Researcher: The target is a DinB family protein from a Leptospiraceae bacterium: MINVILLGHGRLTEYGAKLIADLSEEQMIAEPAPNMNHPAWVFSHLNAYLPIFQQLMKGEAFDDPKDHPFGMQSSPQSDRSIYPSKSEILETYTEGNKAAAELLKSLGVEALQKPVQLERWKTTMPDSGSALGYLMLAHHGTHLGQISAWRRALGLPSV

The starting binder is a nanobody: QVQLVESGGGLVQAGGSLRLSCTASGRTSGILLIAWFRQAPGKEREFLATVRWKGDATYYMDSVKGRFTISRDKGKNTVYLQMDSLKPEDTAVYYCTALDLKLFRWTYWGQGTQVTVSS

Structure prediction before any mutation:
């Protein structure tokens, strides 16, 4: 299980970095179609889960993502200035996902067997393995797929 | 390594106004955002508004948009929450918090200040 998560997550992290590497600061919020999530929001949204990965692996309580300004109840904003710079977003994304992979490797299978401390997740993601598998692979990959499609809509090459 | 201190809470009549202050000290260079949350008796803590620490960008929840204004005094390391048209349901403990850029979570919290809105 650990190796499956580490492989998939590692591949996604490398892909994610490539998806925004060639973007200008202005392109980070471009909206080529209505209601399309843009990279500044998508990557800030993904980054909001980075501390939660650490806390899930340790069985600790964590802030509900609904309360993060880029969390689950947030939506893309047209005002570029609310978001970190592209370099700040990419640094947080790369370093935070690397740290999550390193901690998972260090703790081993025990990190996947912790109780989840957020009540409303307990019925659908009852242990840390369920939550981490979903967030690091499925949620992560879904949002990167949105940016892959966003690139196409903007006329950018595939990566 | 960042301390946040709230002030300005108190008792106010419905329809009135109050201004909360949050002063940051310590190693503030890593702060991305300062925000206000509140917690009413028997309820979960809720996010209200935030402002960029190095800039002027703001974001508000719909429940307070138009009534509350978050602002910042760069020279005093202070963030304000101007609360107008107060209602009894605004009664809560109000918390200041800072989102750390590297940790990307609400890392530092003040102790809170009580706001009570009477009918």
């Amino acid at each position: 299980m650990i190796n499956v998560i580490l492989l998939g997550h590692g591949r996604l992290t490398e892909y994610g970095a490539k998806l925004i590497a060639d973007l200008s600061e202005e392109q980070m919020i471009a909206e080529p179609a209505p209601n399309m999530n843009h990279p500044a929001w998508v990557f800030s949204h993904l980054n909001a889960y980075l501390p939660i990965f650490q806390q899930l692996m340790k069985g600790e309580a964590f802030d509900d993502p609904k309360d993060h300004p880029f969390g689950m109840q947030s939506s893309p904003q047209s005002d570029r200035s609310i978001y970190p710079s592209k370099s700040e977003i990419l640094e947080t994304y790369t370093e935070g996902n690397k740290a999550a992979a390193e901690l998972l490797k260090s703790l081993g299978v025990e990190a996947l067997q912790k109780p989840v401390q957020l009540e409303r997740w307990k019925t659908t993601m009852p242990d840390s393995g369920s939550a981490l598998g979903y967030l690091m692979l499925a949620h992560h990959g879904t949002h990167l797929g949105q940016i892959s499609a966003w690139r196409r809509a903007l006329g950018l090459p595939s990566v | 390594q960042v301390q946040l201190v709230e002030s300005g809470g108190g008792l106010v009549q419905a329809g009135g106004s109050l201004r909360l202050s949050c002063t940051a000290s310590g190693r503030t260079s890593g702060i991305l955002l300062i925000a206000w949350f509140r917690q009413a008796p028997g309820k979960e803590r809720e996010f209200l508004a935030t402002v960029r620490w190095k800039g002027d960008a703001t974001y508000y929840m719909d429940s307070v948009k138009g009534r509350f204004t978050i602002s910042r005094d760069k020279g005093k390391n202070t963030v304000y929450l101007q609360m107008d048209s107060l209602k009894p349901e605004d009664t809560a403990v109000y918390y200041c918090t800072a989102l750390d850029l590297k940790l990307f979570r609400w890392t530092y919290w003040g102790q809170g200040t009580q706001v009570t809105v009477s009918s």

How does it sit?

Modeller: Numbering runs sequentially along each chain, with no antibody scheme. The binder's CDR3 loop and framework Phe37 meet the target stretch from Asp67 to Phe70, and CDR3 also reaches nearby helices. CDR1 and CDR2 touch the target at Pro69, at Gln77 and from Ser81 to Pro84. All structures and outcomes here are computer predictions, not measurements.

Researcher: The first trial is Arg105His, in CDR3. Is predicted binding impaired?

Modeller: Yes, impaired. Arginine rests against the target's helical Pro51, and histidine keeps that contact. However, the binder's Glu44 now lies near the target's Asp64, bringing negative charges together. That repulsion, or the loss of arginine's reach and positive charge, may explain the drop.

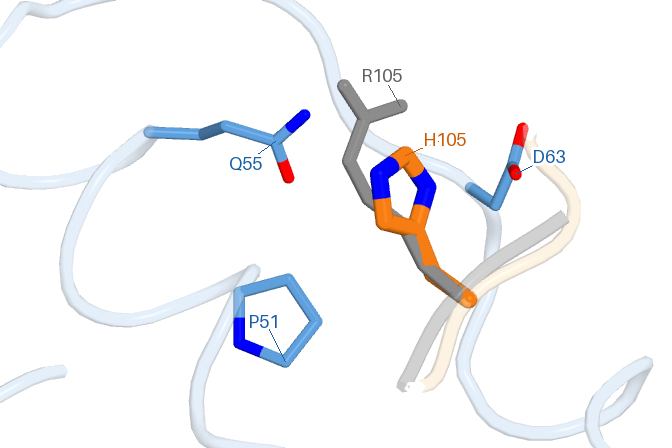
Arg105His beside target Pro51, Gln55 and Asp63, with the old side chain gray, the new one orange and target residues blue. In every panel, a dashed line is a polar contact in that particular model; some don't hold up in repeat predictions, and the text doesn't count them.

Researcher: Choose one label for Phe104Leu, also in CDR3: beneficial, detrimental or neutral.

Modeller: Predicted to be severely detrimental. Phenylalanine nestles among the target's Ser44, Asn47, Ala48, His68, Phe70 and Thr92, while its backbone hydrogen-bonds to His68. With leucine, the binder has no reliable placement. Leucine is hydrophobic too, so this site probably needs the ring's size and flat shape.

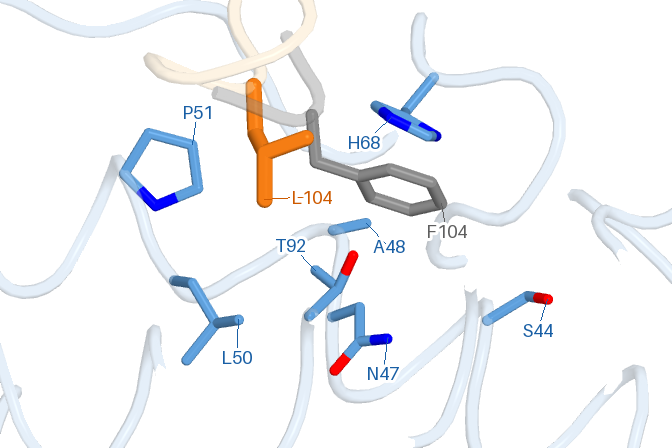
Phe104Leu among target Ser44, Asn47, Ala48, His68 and Thr92.

Researcher: Is Thr58Ala, in CDR2, an upgrade or a downgrade?

Modeller: Neither; a sideways move in the prediction. Both residues only graze the target's Ile82, so threonine's hydroxyl and methyl groups seem to add little. The baseline, the best design so far, remains the starting one.

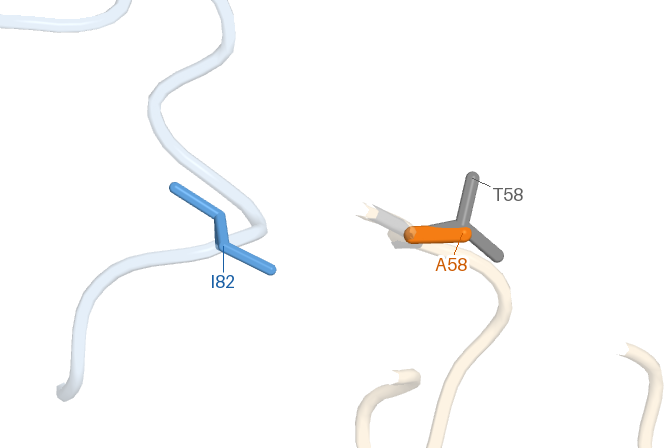
Thr58Ala beside target Ile82.

Researcher: Is the Arg105Ile variant a weaker or stronger partner?

Modeller: Much weaker, by prediction. Arginine's contact with target Pro51 gives way to an uncertain binding arrangement. Isoleucine, like histidine, is shorter and lacks a dependable positive charge, and its branching near the backbone may also hamper the loop.

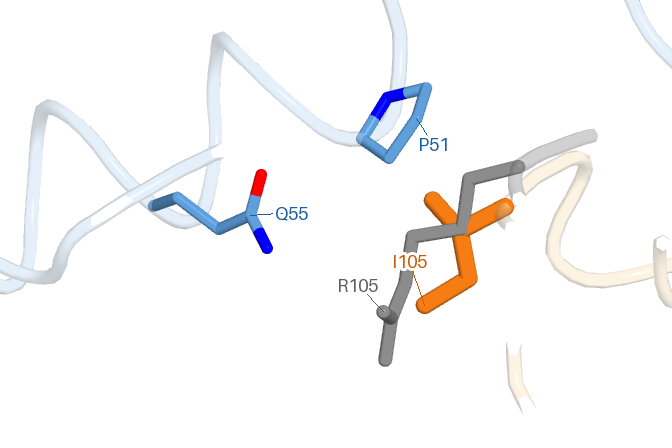
Arg105Ile near target Pro51 and Gln55.

Researcher: Does Trp106Arg, in CDR3, impair predicted binding?

Modeller: Yes, badly. Tryptophan hydrogen-bonds to the backbone of target Asp67 and leans on Pro69. With arginine, no convincing complex emerges. Arginine can donate hydrogen bonds, but presumably cannot replace a rigid ring that holds its donor in place while covering a proline.

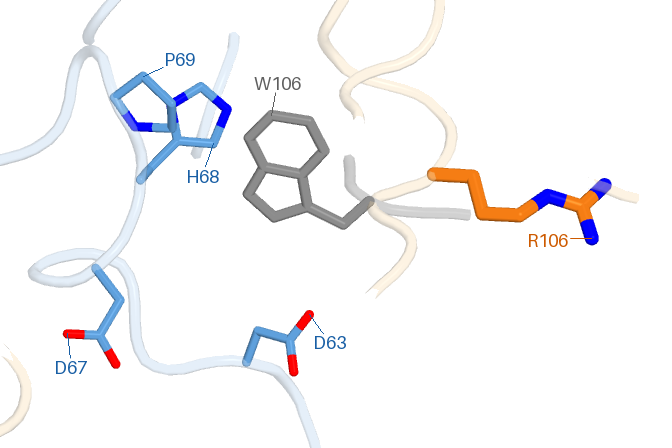
Trp106Arg near target Asp63, Asp67, His68 and Pro69.

Researcher: Which label fits Leu101Phe, in CDR3?

Modeller: Strongly detrimental, as modelled. Leucine lies against the target's helical Glu88, whereas the phenylalanine variant cannot be placed with confidence. The larger, stiffer ring may not fit beside that helix, though the contacts don't establish a clash.

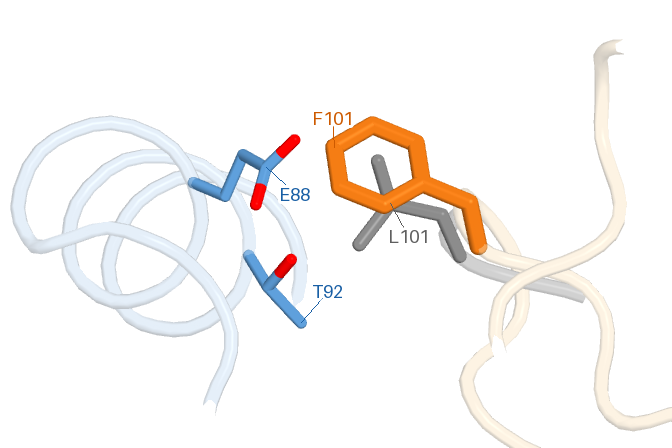
Leu101Phe near target Glu88 and Thr92.

Researcher: Upgrade or downgrade for Leu33Thr, in CDR1?

Modeller: Neither; predicted binding stays about level. Leucine touches target Pro69, and the smaller threonine makes no lasting contact. Leucine's contribution there seems modest, and the baseline stands.

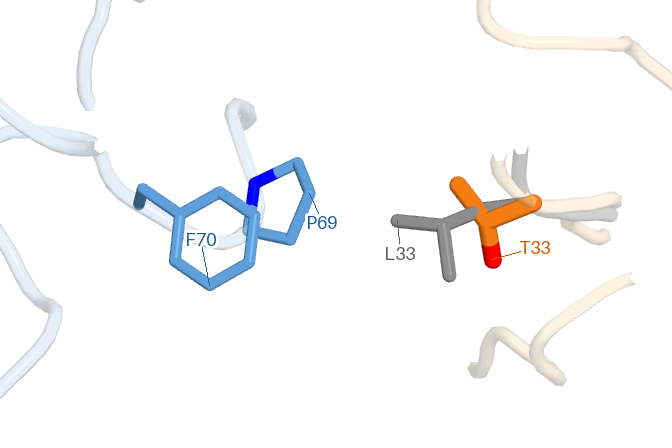
Leu33Thr near target Pro69 and Phe70.

Researcher: Does Leu33Phe make a weaker or stronger partner?

Modeller: Stronger, the prediction suggests, and it becomes the baseline. Phenylalanine keeps the contact with target Pro69 and extends to Phe70, plausibly covering a hydrophobic patch that leucine and threonine leave underused. CDR2 adjusts too: the binder's Arg52 trades its hydrogen bond to the Tyr83 backbone for one to the Ile82 backbone, and its Ala57 leaves target Ser81.

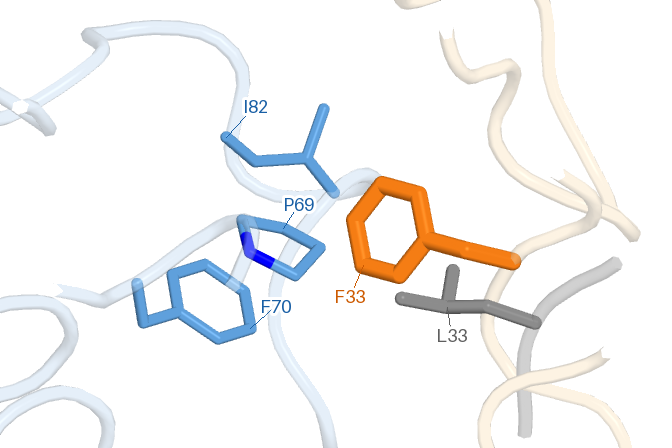
Leu33Phe near target Pro69, Phe70 and Ile82.

Researcher: Is predicted binding impaired by Tyr59Gln, in CDR2?

Modeller: Not at all; it's enhanced, and Gln59 joins Phe33 in the baseline. Tyrosine rests on target Gln77, while glutamine just brushes Pro69. So light a contact doesn't explain the gain, although a slimmer, flexible side chain may be easier to accommodate.

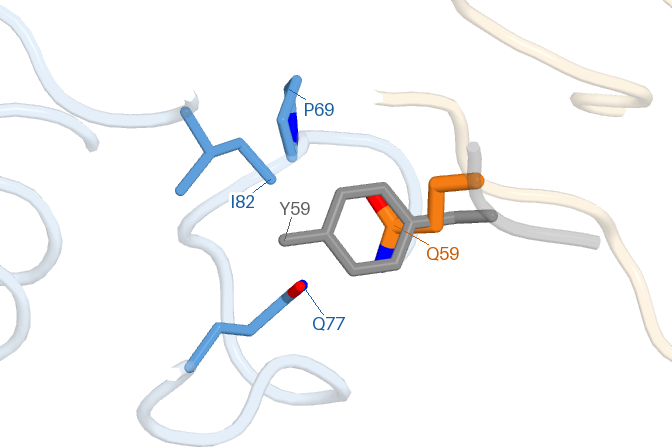
Tyr59Gln near target Pro69, Gln77 and Ile82.

Researcher: Pick a label for Leu32Phe, in CDR1.

Modeller: Neutral, as computed, so Leu32 stays. Leucine contacts target Pro84, and phenylalanine adds Tyr83. The binder's Gln59 also settles against Pro69 and hydrogen-bonds to its backbone. The ring appears to fit, but the added contacts bring no clear advantage.

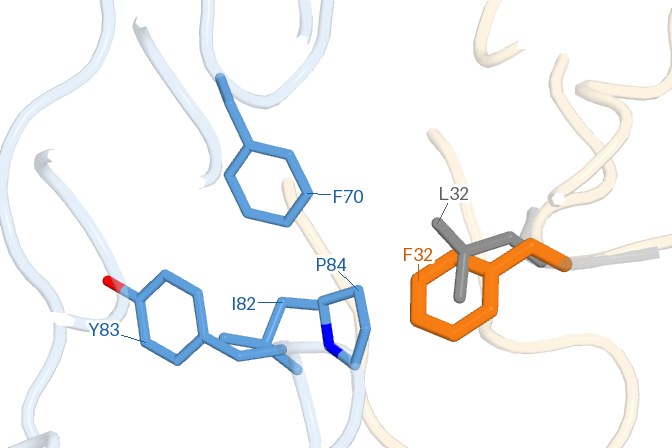
Leu32Phe near target Phe70, Ile82, Tyr83 and Pro84.

Researcher: Is Trp106Glu an upgrade or a downgrade?

Modeller: A large predicted downgrade, with no trustworthy binding geometry. Charged glutamate cannot donate tryptophan's hydrogen bond to the target's Asp67 backbone and offers little to cover Pro69. It would also bring negative charge toward an acidic stretch.

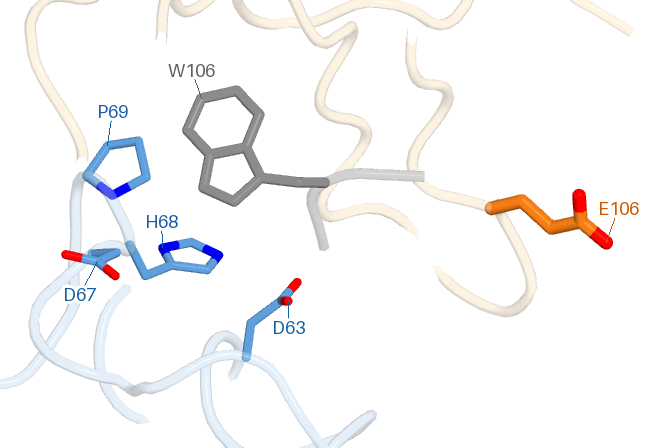
Trp106Glu laid onto the earlier design's pose, near target Asp63, Asp67, His68 and Pro69.

Researcher: Weaker or stronger with Leu32His?

Modeller: Weaker, it appears from the prediction. Histidine keeps leucine's contact with target Pro84, adds Tyr83 and hydrogen-bonds to the Ile82 backbone, while the binder's Phe104 also reaches Pro84. Since phenylalanine is tolerated here, polarity is a likelier problem than size. A new hydrogen bond may not repay the cost of drawing a polar ring out of water.

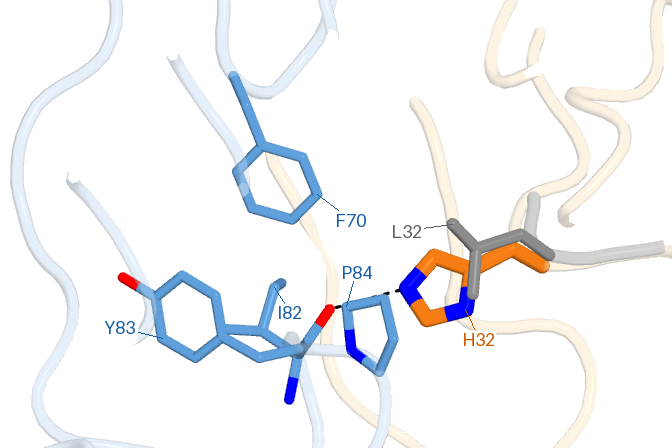
Leu32His near target Phe70, Ile82, Tyr83 and Pro84.

Researcher: Does Leu32Arg impair predicted binding?

Modeller: Yes, severely. Where leucine sits against target Pro84, arginine leaves the model unsure how the proteins meet. A long, charged side chain probably suits this spot even less than histidine, consistent with a preference for nonpolar residues.

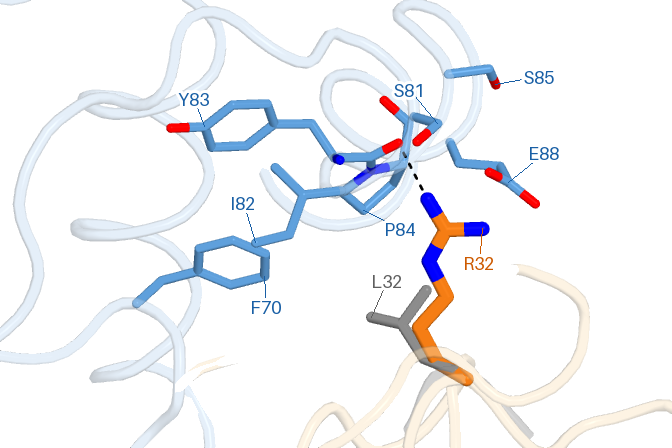
Leu32Arg near target Phe70, Ile82, Tyr83, Pro84 and Glu88.

Researcher: Beneficial, detrimental or neutral for Trp106Thr?

Modeller: Highly detrimental in the prediction, with no dependable docking. Threonine is probably too short to reproduce tryptophan's bond to the target's Asp67 backbone or its coverage of Pro69. Positive, negative and uncharged replacements all do poorly, which points to the loss of the indole ring itself.

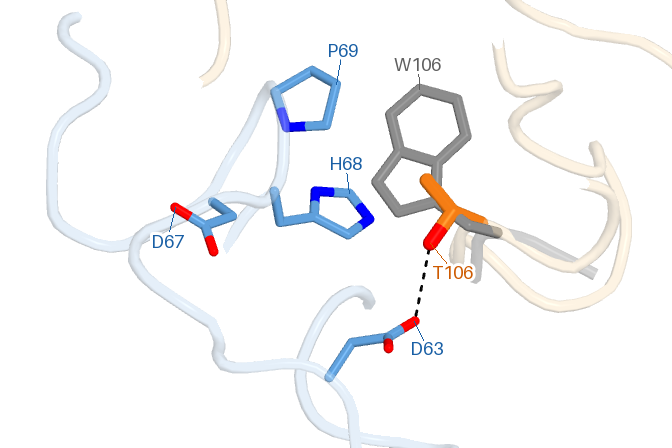
Trp106Thr near target Asp63, Asp67, His68 and Pro69.

Researcher: Is Asp100Pro, in CDR3, an upgrade or a downgrade?

Modeller: A predicted upgrade, and it is carried into the baseline. Neither residue touches the target consistently, so the effect is probably indirect: proline restricts the backbone and may hold the loop in a useful shape, and the edit also removes a negative charge. The binder's Gln59 now hydrogen-bonds to the backbone of target Pro69 and lies against Pro69 and Ile82. Meanwhile, binder Leu101 loses contact with target Pro84, and binder Phe104 with target Ser44.

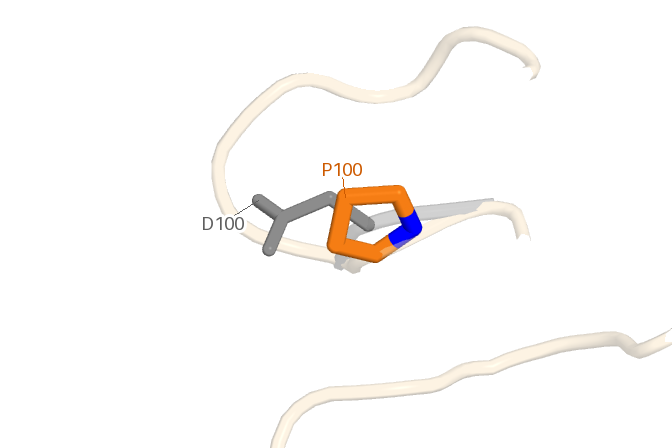
Asp100Pro, with no target residue close enough to be drawn.

Researcher: Does Gln59Tyr give a weaker or stronger partner?

Modeller: Weaker, according to the model, so Gln59 stays. Glutamine's hydrogen bond to the target's Pro69 backbone and its contacts with Pro69 and Ile82 disappear, and tyrosine merely skims Gln73. Glutamine is thus preferred with either aspartate or proline at binder position 100, perhaps because it fits closer to Pro69.

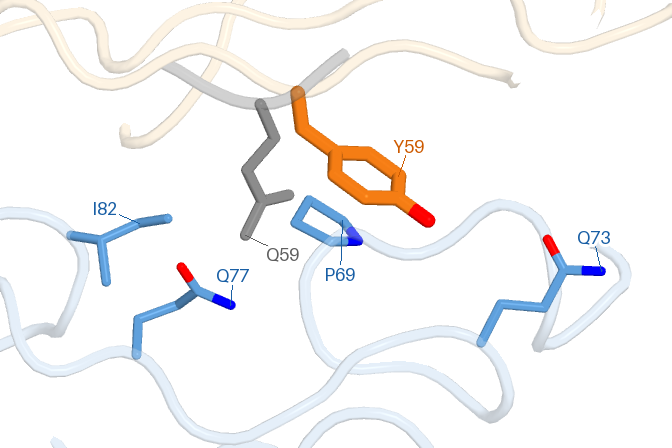
Gln59Tyr near target Pro69, Gln73, Gln77 and Ile82.

Researcher: Which design is best overall?

Modeller: The one carrying Leu33Phe, Tyr59Gln and Asp100Pro. Its predicted binding is far better than that of the starting design, and its interface is modelled with confidence.

Its sequence is: QVQLVESGGGLVQAGGSLRLSCTASGRTSGILFIAWFRQAPGKEREFLATVRWKGDATQYMDSVKGRFTISRDKGKNTVYLQMDSLKPEDTAVYYCTALPLKLFRWTYWGQGTQVTVSS

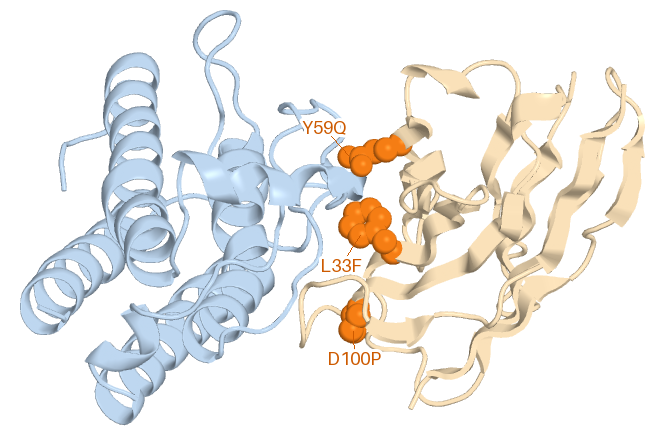
The whole final complex, with the target pale blue, the binder pale orange and the side chains that differ from the start as orange spheres.

Researcher: What does this target want from a binder?

Modeller: The predictions favor aromatic rings around the target stretch from Asp67 to Phe70. The binder's Phe104 sits among Asn47, Ala48, His68 and Phe70. Its Trp106 covers Pro69 and bonds to the Asp67 backbone, and its Phe33 spans Pro69, Phe70 and Ile82.

Around those binder residues, they favor glutamine at 59 to bond with the target's Pro69 backbone, arginine at 105 beside target Pro51, and leucine at 101 against target Glu88. Position 32 suits a nonpolar side chain, leucine or phenylalanine, against target Pro84. Proline is preferred to aspartate at 100, possibly for loop shape, while 58 accepts threonine or alanine.

They argue against giving up the rings at 104 and 106, shortening Arg105, placing phenylalanine at 101 or tyrosine at 59, and putting histidine or arginine at 32. Extra contacts alone do not ensure better predicted binding: the side chain's shape and polarity also need to suit the surface it meets.